Student: A methionine lies beside three leucines on a helix of our target, the N-acetyltransferase GCN5. What does a minibinder need around it?

Target: MTITPHGLVTASTAADARELDRLLRPEDRREVEELGGRPALQHFLLGVLMSEPALTLRDHDGSLVGVAGVVPDLRGNGVIWMSGTILVESHKTAFLRGSRDVLAEFHRRYDTLYNICDARNEVHVKWLRWLGFTLLHKYECGPNAVPVYEFARIA

Starting binder: LKKGEPANEEHMIILARYLFIKIFNNYGPEENFFDEYPSIVRSELSEVLKKFGLEKVDPDKVIEYAKKLHDIFIKKIKQ

Structure prediction before any mutation:
């Protein structure tokens, strides 16, 4: 458990994945389910199982703000996934500043963090830019031809 | 992992995660998939190896590790 001035960062559990699923932002649910083609909870349980590490961010009052994790790729870079709850808007300081602490922890293990995101999820795209990710190539992805941005953050 | 370099156990675990994720994405969380469709699993692994230019990999070990992850995941879904 890591306590920061902005909230609590802990190793993620299956219970956190289930809580995330219950509180998931509608735009994040659309993104996860349309890109992945499976119910969001299955993707979150997969992410918690597969990530090194998976981290849960809560505000000081215990409210779940979000869950994120990184899956190592074959070259040692980190495939990052992250999703926020509907509580992000009422917990913005914990969200924005706590997310920077989470990213710093990820960069202890990975020089490059990258993935794709739903280009239509404007809040998530804004969040990525605010957190220092660079938006890269835009294309259509998955069985539903979702417009996506590739994104990356380099330590 | 570099082209032509023999895979160590850490690389095989990473490959197994990729294979498992690929199977999950394409075919869903079917409980007995690895036992019922071994030729599909091998075909999917072959595609992963071709994509990264990896030819010196023990596919049986990768599949064994991927199946263990799959079995753990199925159990967690049922909880």
């Amino acid at each position: 458990m890591t306590i920061t001035p902005h909230g609590l960062v802990t190793a993620s559990t299956a219970a956190d994945a289930r809580e995330l699923d219950r509180l998931l932002r509608p735009e994040d649910r659309r993104e996860v389910e349309e890109l992945g083609g499976r119910p969001a909870l299955q993707h979150f349980l997969l992410g918690v199982l597969m990530s090194e590490p998976a981290l849960t961010l809560r505000d000081h009052d215990g409210s779940l703000v979000g869950v994120a994790g990184v899956v190592p790729d074959l070259r040692g870079n980190g495939v990052i996934w992250m999703s926020g709850t509907i509580l992000v808007e009422s917990h913005k300081t914990a969200f924005l500043r706590g997310s920077r602490d989470v990213l710093a922890e990820f960069h202890r293990r990975y020089d490059t963090l990258y993935n794709i995101c739903d280009a239509r999820n404007e809040v998530h795209v804004k969040w990525l830019r605010w957190l220092g990710f660079t938006l890269l190539h835009k294309y259509e992805c998955g069985p539903n031809a979702v417009p996506v941005y590739e994104f990356a953050r380099i330590a | 992992l570099k082209k032509g370099e023999p895979a160590n156990e850490e690389h095989m675990i990473i490959l197994a995660r990729y294979l498992f994720i690929k199977i999950f994405n394409n075919y869903g969380p079917e409980e007995n998939f690895f036992d019922e469709y071994p030729s599909i699993v091998r075909s999917e692994l072959s595609e992963v190896l071709k994509k990264f230019g990896l030819e010196k990999v023990d596919p049986d070990k990768v599949i064994e590790y991927a199946k263990k992850l799959h079995d753990i995941f199925i159990k967690k879904i049922k909880q």

Tutor: That is target M50, beside L45, L46 and L49. The structures are computed, and every effect comes from comparing predicted interfaces, not from measurement. Each round mutates the reference, the best design so far.

Student: Say whether G to E at position 28 with I to V at position 72 raises binding.

Tutor: It doesn't; predicted binding falls. The loop glutamate forms a salt bridge with target R38, but binder N25 loses its hydrogen bond there, and binder F24 leaves target H43. Valine keeps isoleucine's contact with target L49. Either mutation could be responsible.

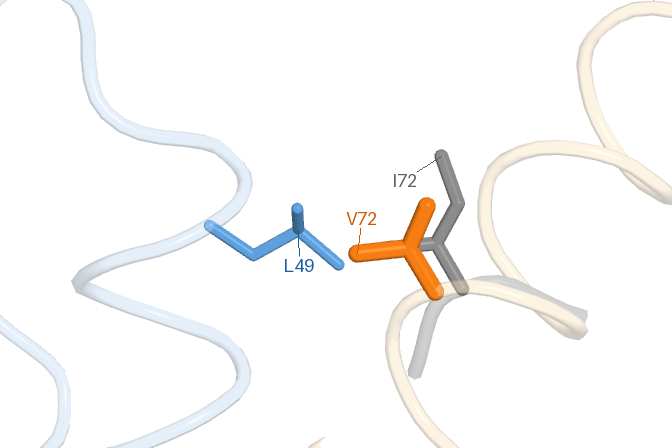
I to V at position 72 near target L49, with the old side chain gray, the new orange and the target blue. Dashes in these pictures mark polar contacts in a single prediction; some don't hold up in repeat predictions, and the text doesn't count them.

Student: With F to I at position 52 and F to S at position 73, is the binder less sticky?

Tutor: Yes, far less in the prediction, which cannot place it confidently. In the reference, binder F52 touches target L74, while F73 in helix 3 covers target Q42, L45, L46 and L49. Small, polar serine probably suits that greasy patch poorly, though neither mutation is isolated.

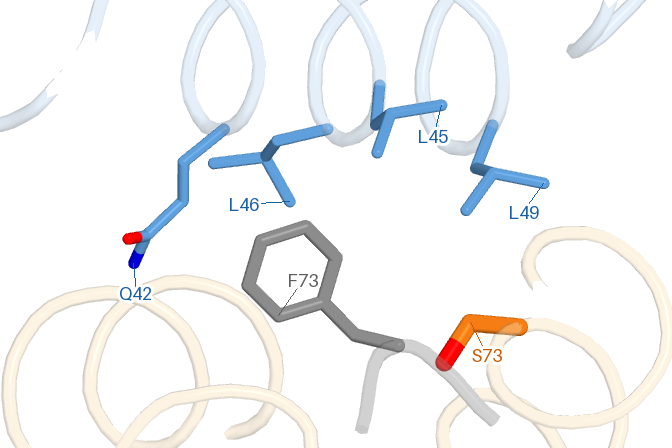
F to S at position 73, with target Q42, L45, L46 and L49.

Student: Does P to N at position 29 lose or gain affinity?

Tutor: It loses heavily in predicted affinity, leaving no reliable binding arrangement. The proline rests against target Q42, and its rigid ring may shape the binder's loop.

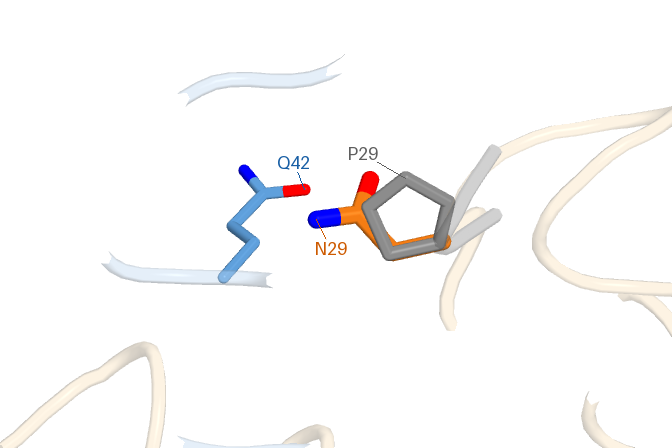
P to N at position 29, with target Q42.

Student: Would F to A at position 24 hurt?

Tutor: Yes, it's predicted to hurt badly, and the binder's placement becomes uncertain. This helix 1 phenylalanine contacts target R38, Q42, H43 and L46, a space that alanine's methyl group presumably cannot fill.

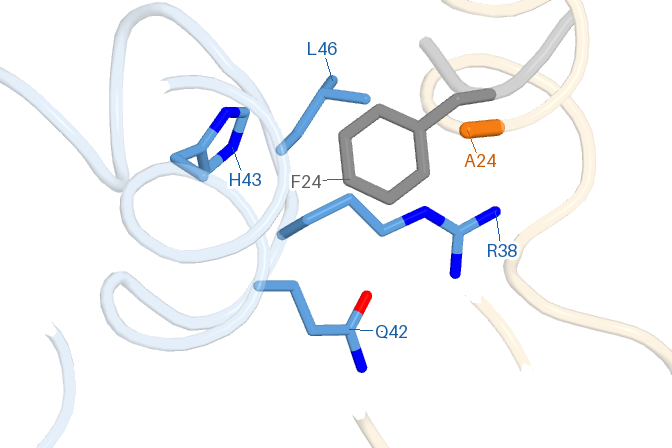
F to A at position 24, with target R38, Q42, H43 and L46.

Student: Does K to L at position 76 leave affinity intact?

Tutor: Predicted affinity actually rises greatly, making this the reference. Both residues hydrogen-bond to target R18 through the helix 3 backbone, so contacts don't explain the gain. Leucine may suit the nearby target leucines better than charged lysine.

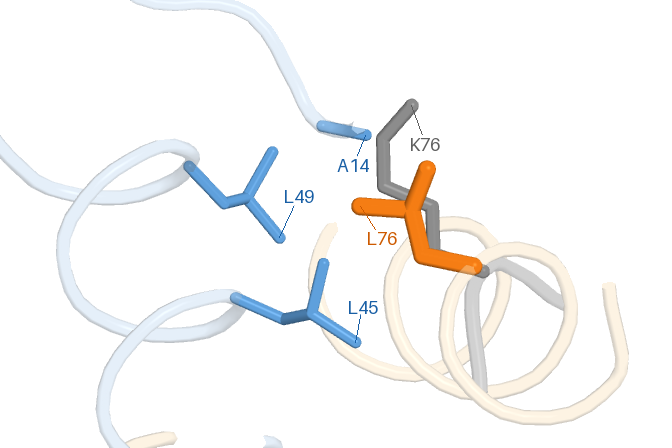
K to L at position 76, with target A14, L45 and L49.

Student: Say whether R to M at position 17 with N to Q at position 26 raises binding.

Tutor: It doesn't; computed binding is flat. Methionine in helix 1 keeps target M50 and loses the salt bridge to target E52. It and binder I14 now reach target P72, perhaps compensating. Either amide at position 26 only grazes target R38.

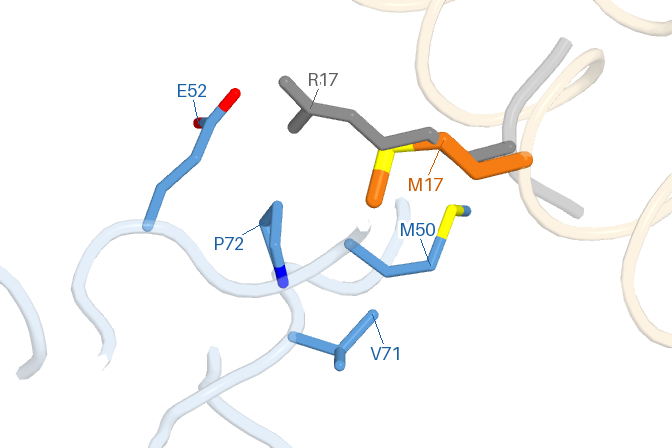
R to M at position 17, with target M50, E52, V71 and P72.

Student: With Y to F at position 18, is the binder less sticky?

Tutor: No, about equally sticky as modelled. Without its hydroxyl, this helix 1 ring keeps target D73 but loses L74.

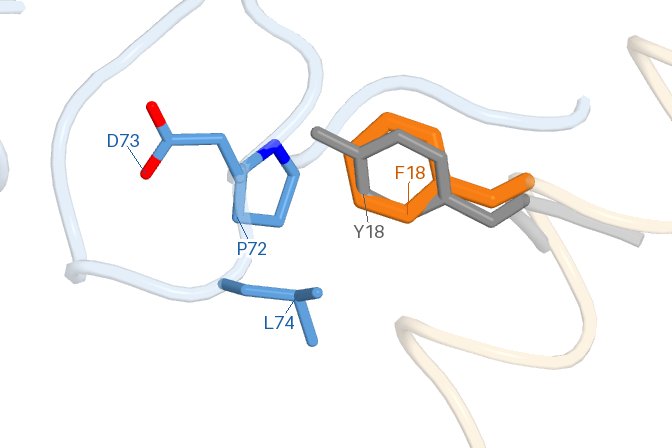
Y to F at position 18, with target P72, D73 and L74.

Student: Does L to F at position 76 lose or gain affinity?

Tutor: The predicted loss is large. The backbone bond to target R18 remains and the ring adds contact with target L49, so contacts don't account for it. Perhaps the rigid ring fits less comfortably. Leucine stays.

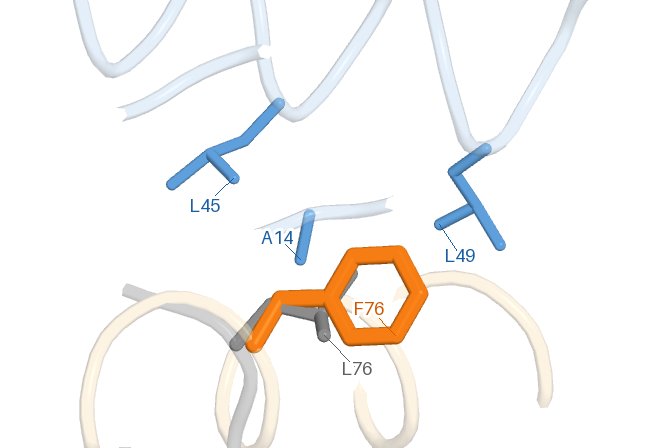
L to F at position 76, with target A14, L45 and L49.

Student: Would Y to L at position 18 hurt?

Tutor: No real effect is expected. Leucine keeps target L74 and gives up D73, suggesting that a ring is dispensable here.

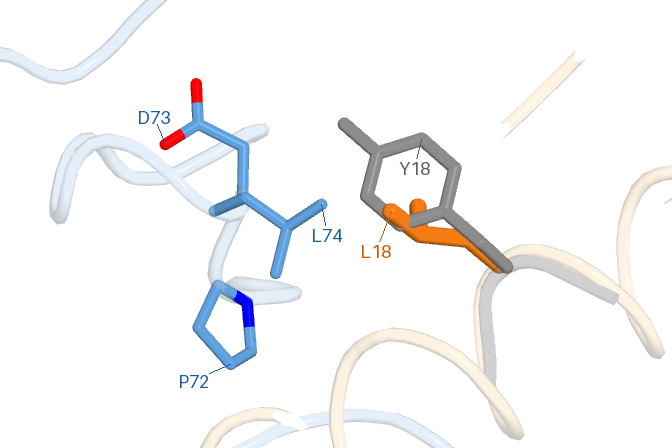
Y to L at position 18, with target P72, D73 and L74.

Student: Do N to Q at position 25 and L to I at position 69 leave affinity intact?

Tutor: Yes, predicted affinity holds. Position 25 still bonds to target R38 through its backbone, which either residue can supply. Isoleucine in helix 3 keeps target M50 and adds L49.

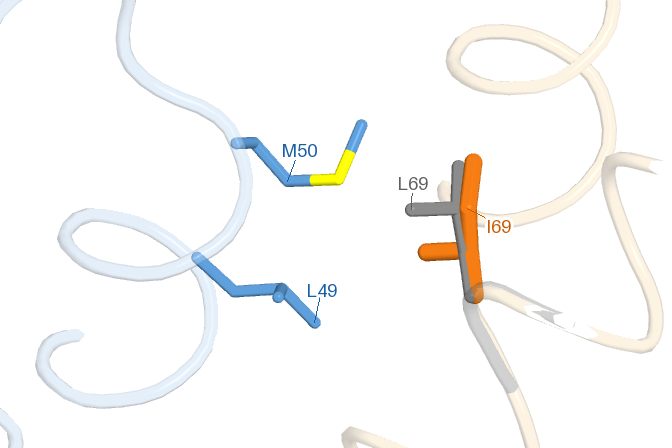
L to I at position 69, with target L49 and M50.

Student: Say whether R to K at position 17 raises binding.

Tutor: It does in the prediction, and lysine joins the reference. It retains contact with target M50 and the salt bridge to E52, and adds a hydrogen bond to M50's backbone. Binder E10 also pairs with target R109, and binder I14 meets target P72, so the benefit may be distributed.

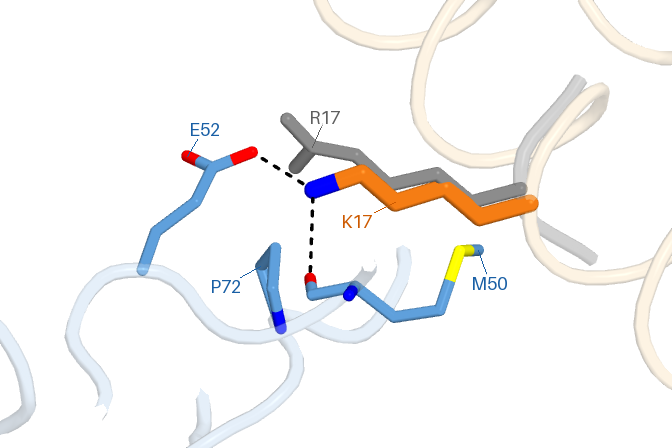
R to K at position 17, with target M50, E52 and P72.

Student: On this reference, does Y to F at position 18 make the binder less sticky?

Tutor: No, modelled binding is similar. Both rings touch target D73. A backbone hydrogen bond appears between binder L1 and target L74, without evident benefit.

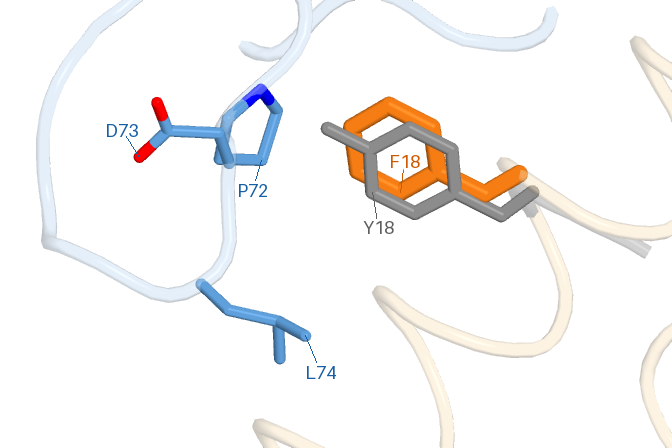
Y to F at position 18, with target P72, D73 and L74.

Student: Does P to L at position 29 lose or gain affinity?

Tutor: It loses predicted affinity. Proline now only brushes target Q42, and leucine finds no lasting contact. The loss comes despite extra packing on the target's leucines elsewhere, again suggesting that proline shapes the loop.

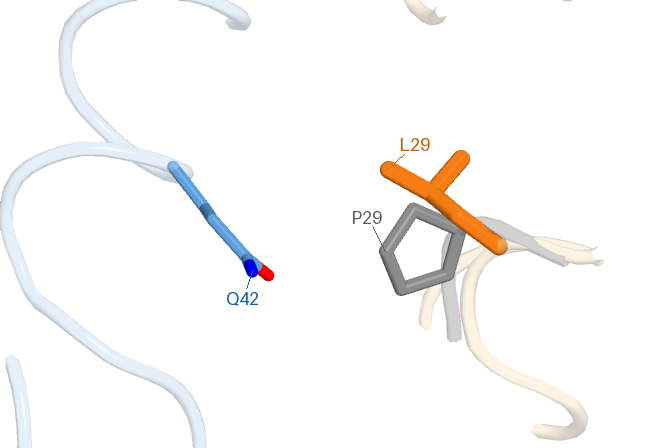
P to L at position 29, with target Q42.

Student: Would Y to W at position 18 with F to V at position 20 hurt?

Tutor: No, the pair is predicted to help, and both enter the reference. Tryptophan trades target D73 for nonpolar V71 and V79, and hydrogen-bonds to target P72's backbone. Valine keeps target M50 but releases L46, which binder I21 picks up. Binder F73 loses target L49. Neither mutation can take sole credit.

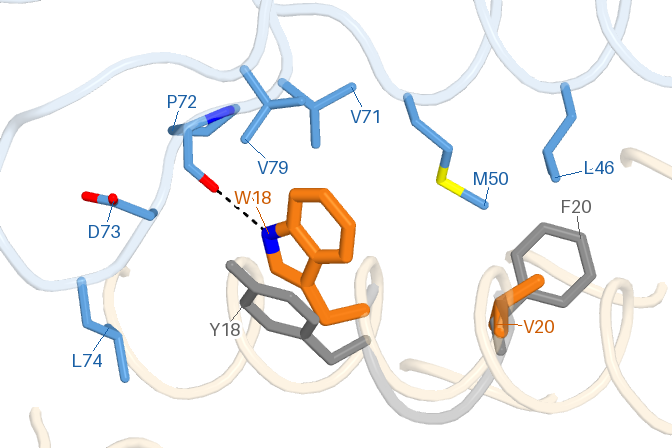
Y to W at position 18 and F to V at position 20, with target L46, M50, V71, P72 and V79.

Student: Do W to L at position 18 and I to K at position 72 leave affinity intact?

Tutor: Yes, computed affinity holds. Leucine loses tryptophan's contacts and merely skims target L74, while lysine still lies against target L49. New contacts may compensate: binder F52 with target R75, and binder L76 with target L49. The reference stays.

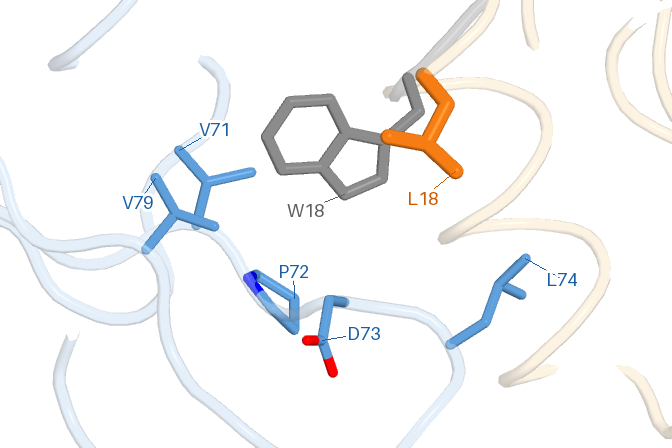
W to L at position 18, with target V71, P72, L74 and V79.

Student: Say whether F to L at position 73 raises binding.

Tutor: It doesn't; predicted binding is flat. Leucine loses target Q42 but keeps L45 and L46, which may be the contacts that matter.

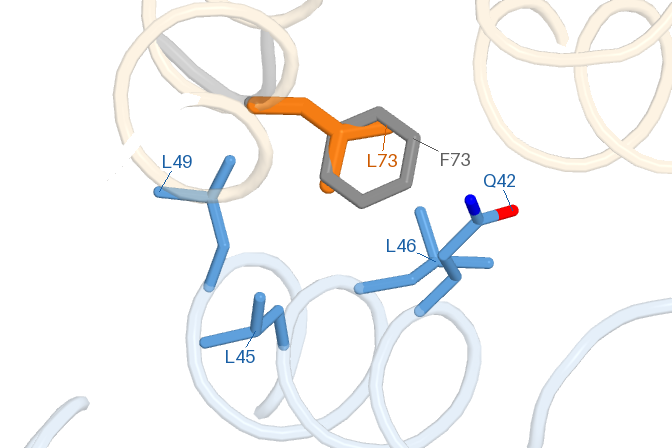
F to L at position 73, with target Q42, L45, L46 and L49.

Student: With Q to E at position 79, is the binder less sticky?

Tutor: No, about as sticky in the model. A glancing contact with target R18 becomes a salt bridge, perhaps worth little at a mobile chain end.

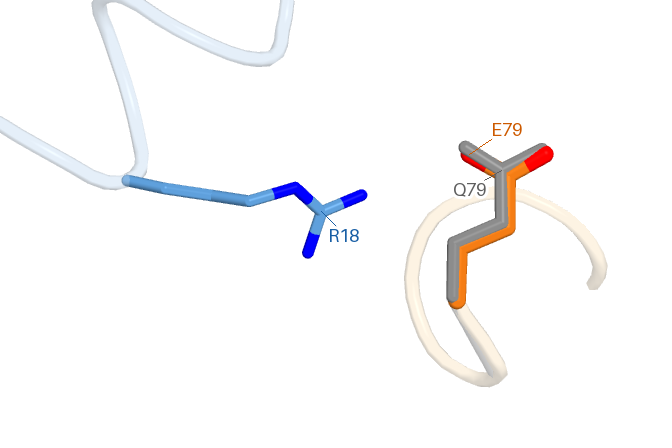
Q to E at position 79, with target R18.

Student: Which design ranks best overall?

Tutor: The one carrying K17, W18, V20 and L76. It is predicted to bind far better than the start, with a confidently modelled interface.

Its sequence: LKKGEPANEEHMIILAKWLVIKIFNNYGPEENFFDEYPSIVRSELSEVLKKFGLEKVDPDKVIEYAKKLHDIFIKLIKQ

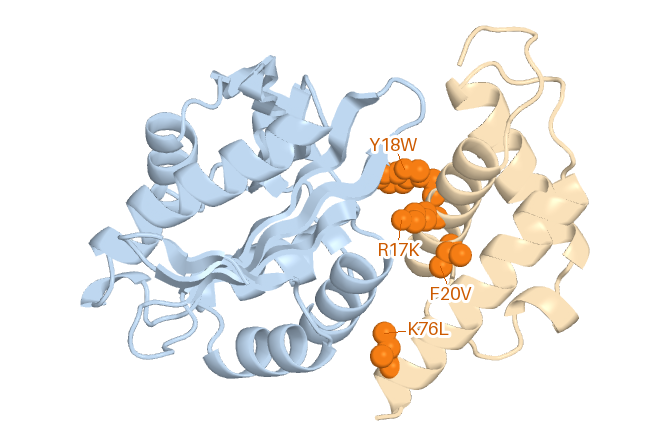
The final complex, with the target pale blue, the binder pale orange and side chains that differ from the start as orange spheres.

Student: So what does this target want from a binder?

Tutor: The predictions favor nonpolar cover for target L45, L46, L49 and M50, supplied by binder positions 20, 21, 24, 69, 72, 73 and 76. They favor phenylalanine at 24, phenylalanine or leucine at 73, and leucine at 76. Binder I14, L15 and F52 cover target L74, while backbone hydrogen bonds engage target R38 and R18.

Lysine is preferred at position 17, reaching both target E52 and M50's backbone. Tryptophan at 18 with valine at 20 is favored as a pair, though 18 tolerates several hydrophobic side chains.

The predictions argue against alanine at 24, lysine or phenylalanine at 76, replacing proline at 29, and probably serine at 73. An extra salt bridge or contact does not by itself promise better modelled binding.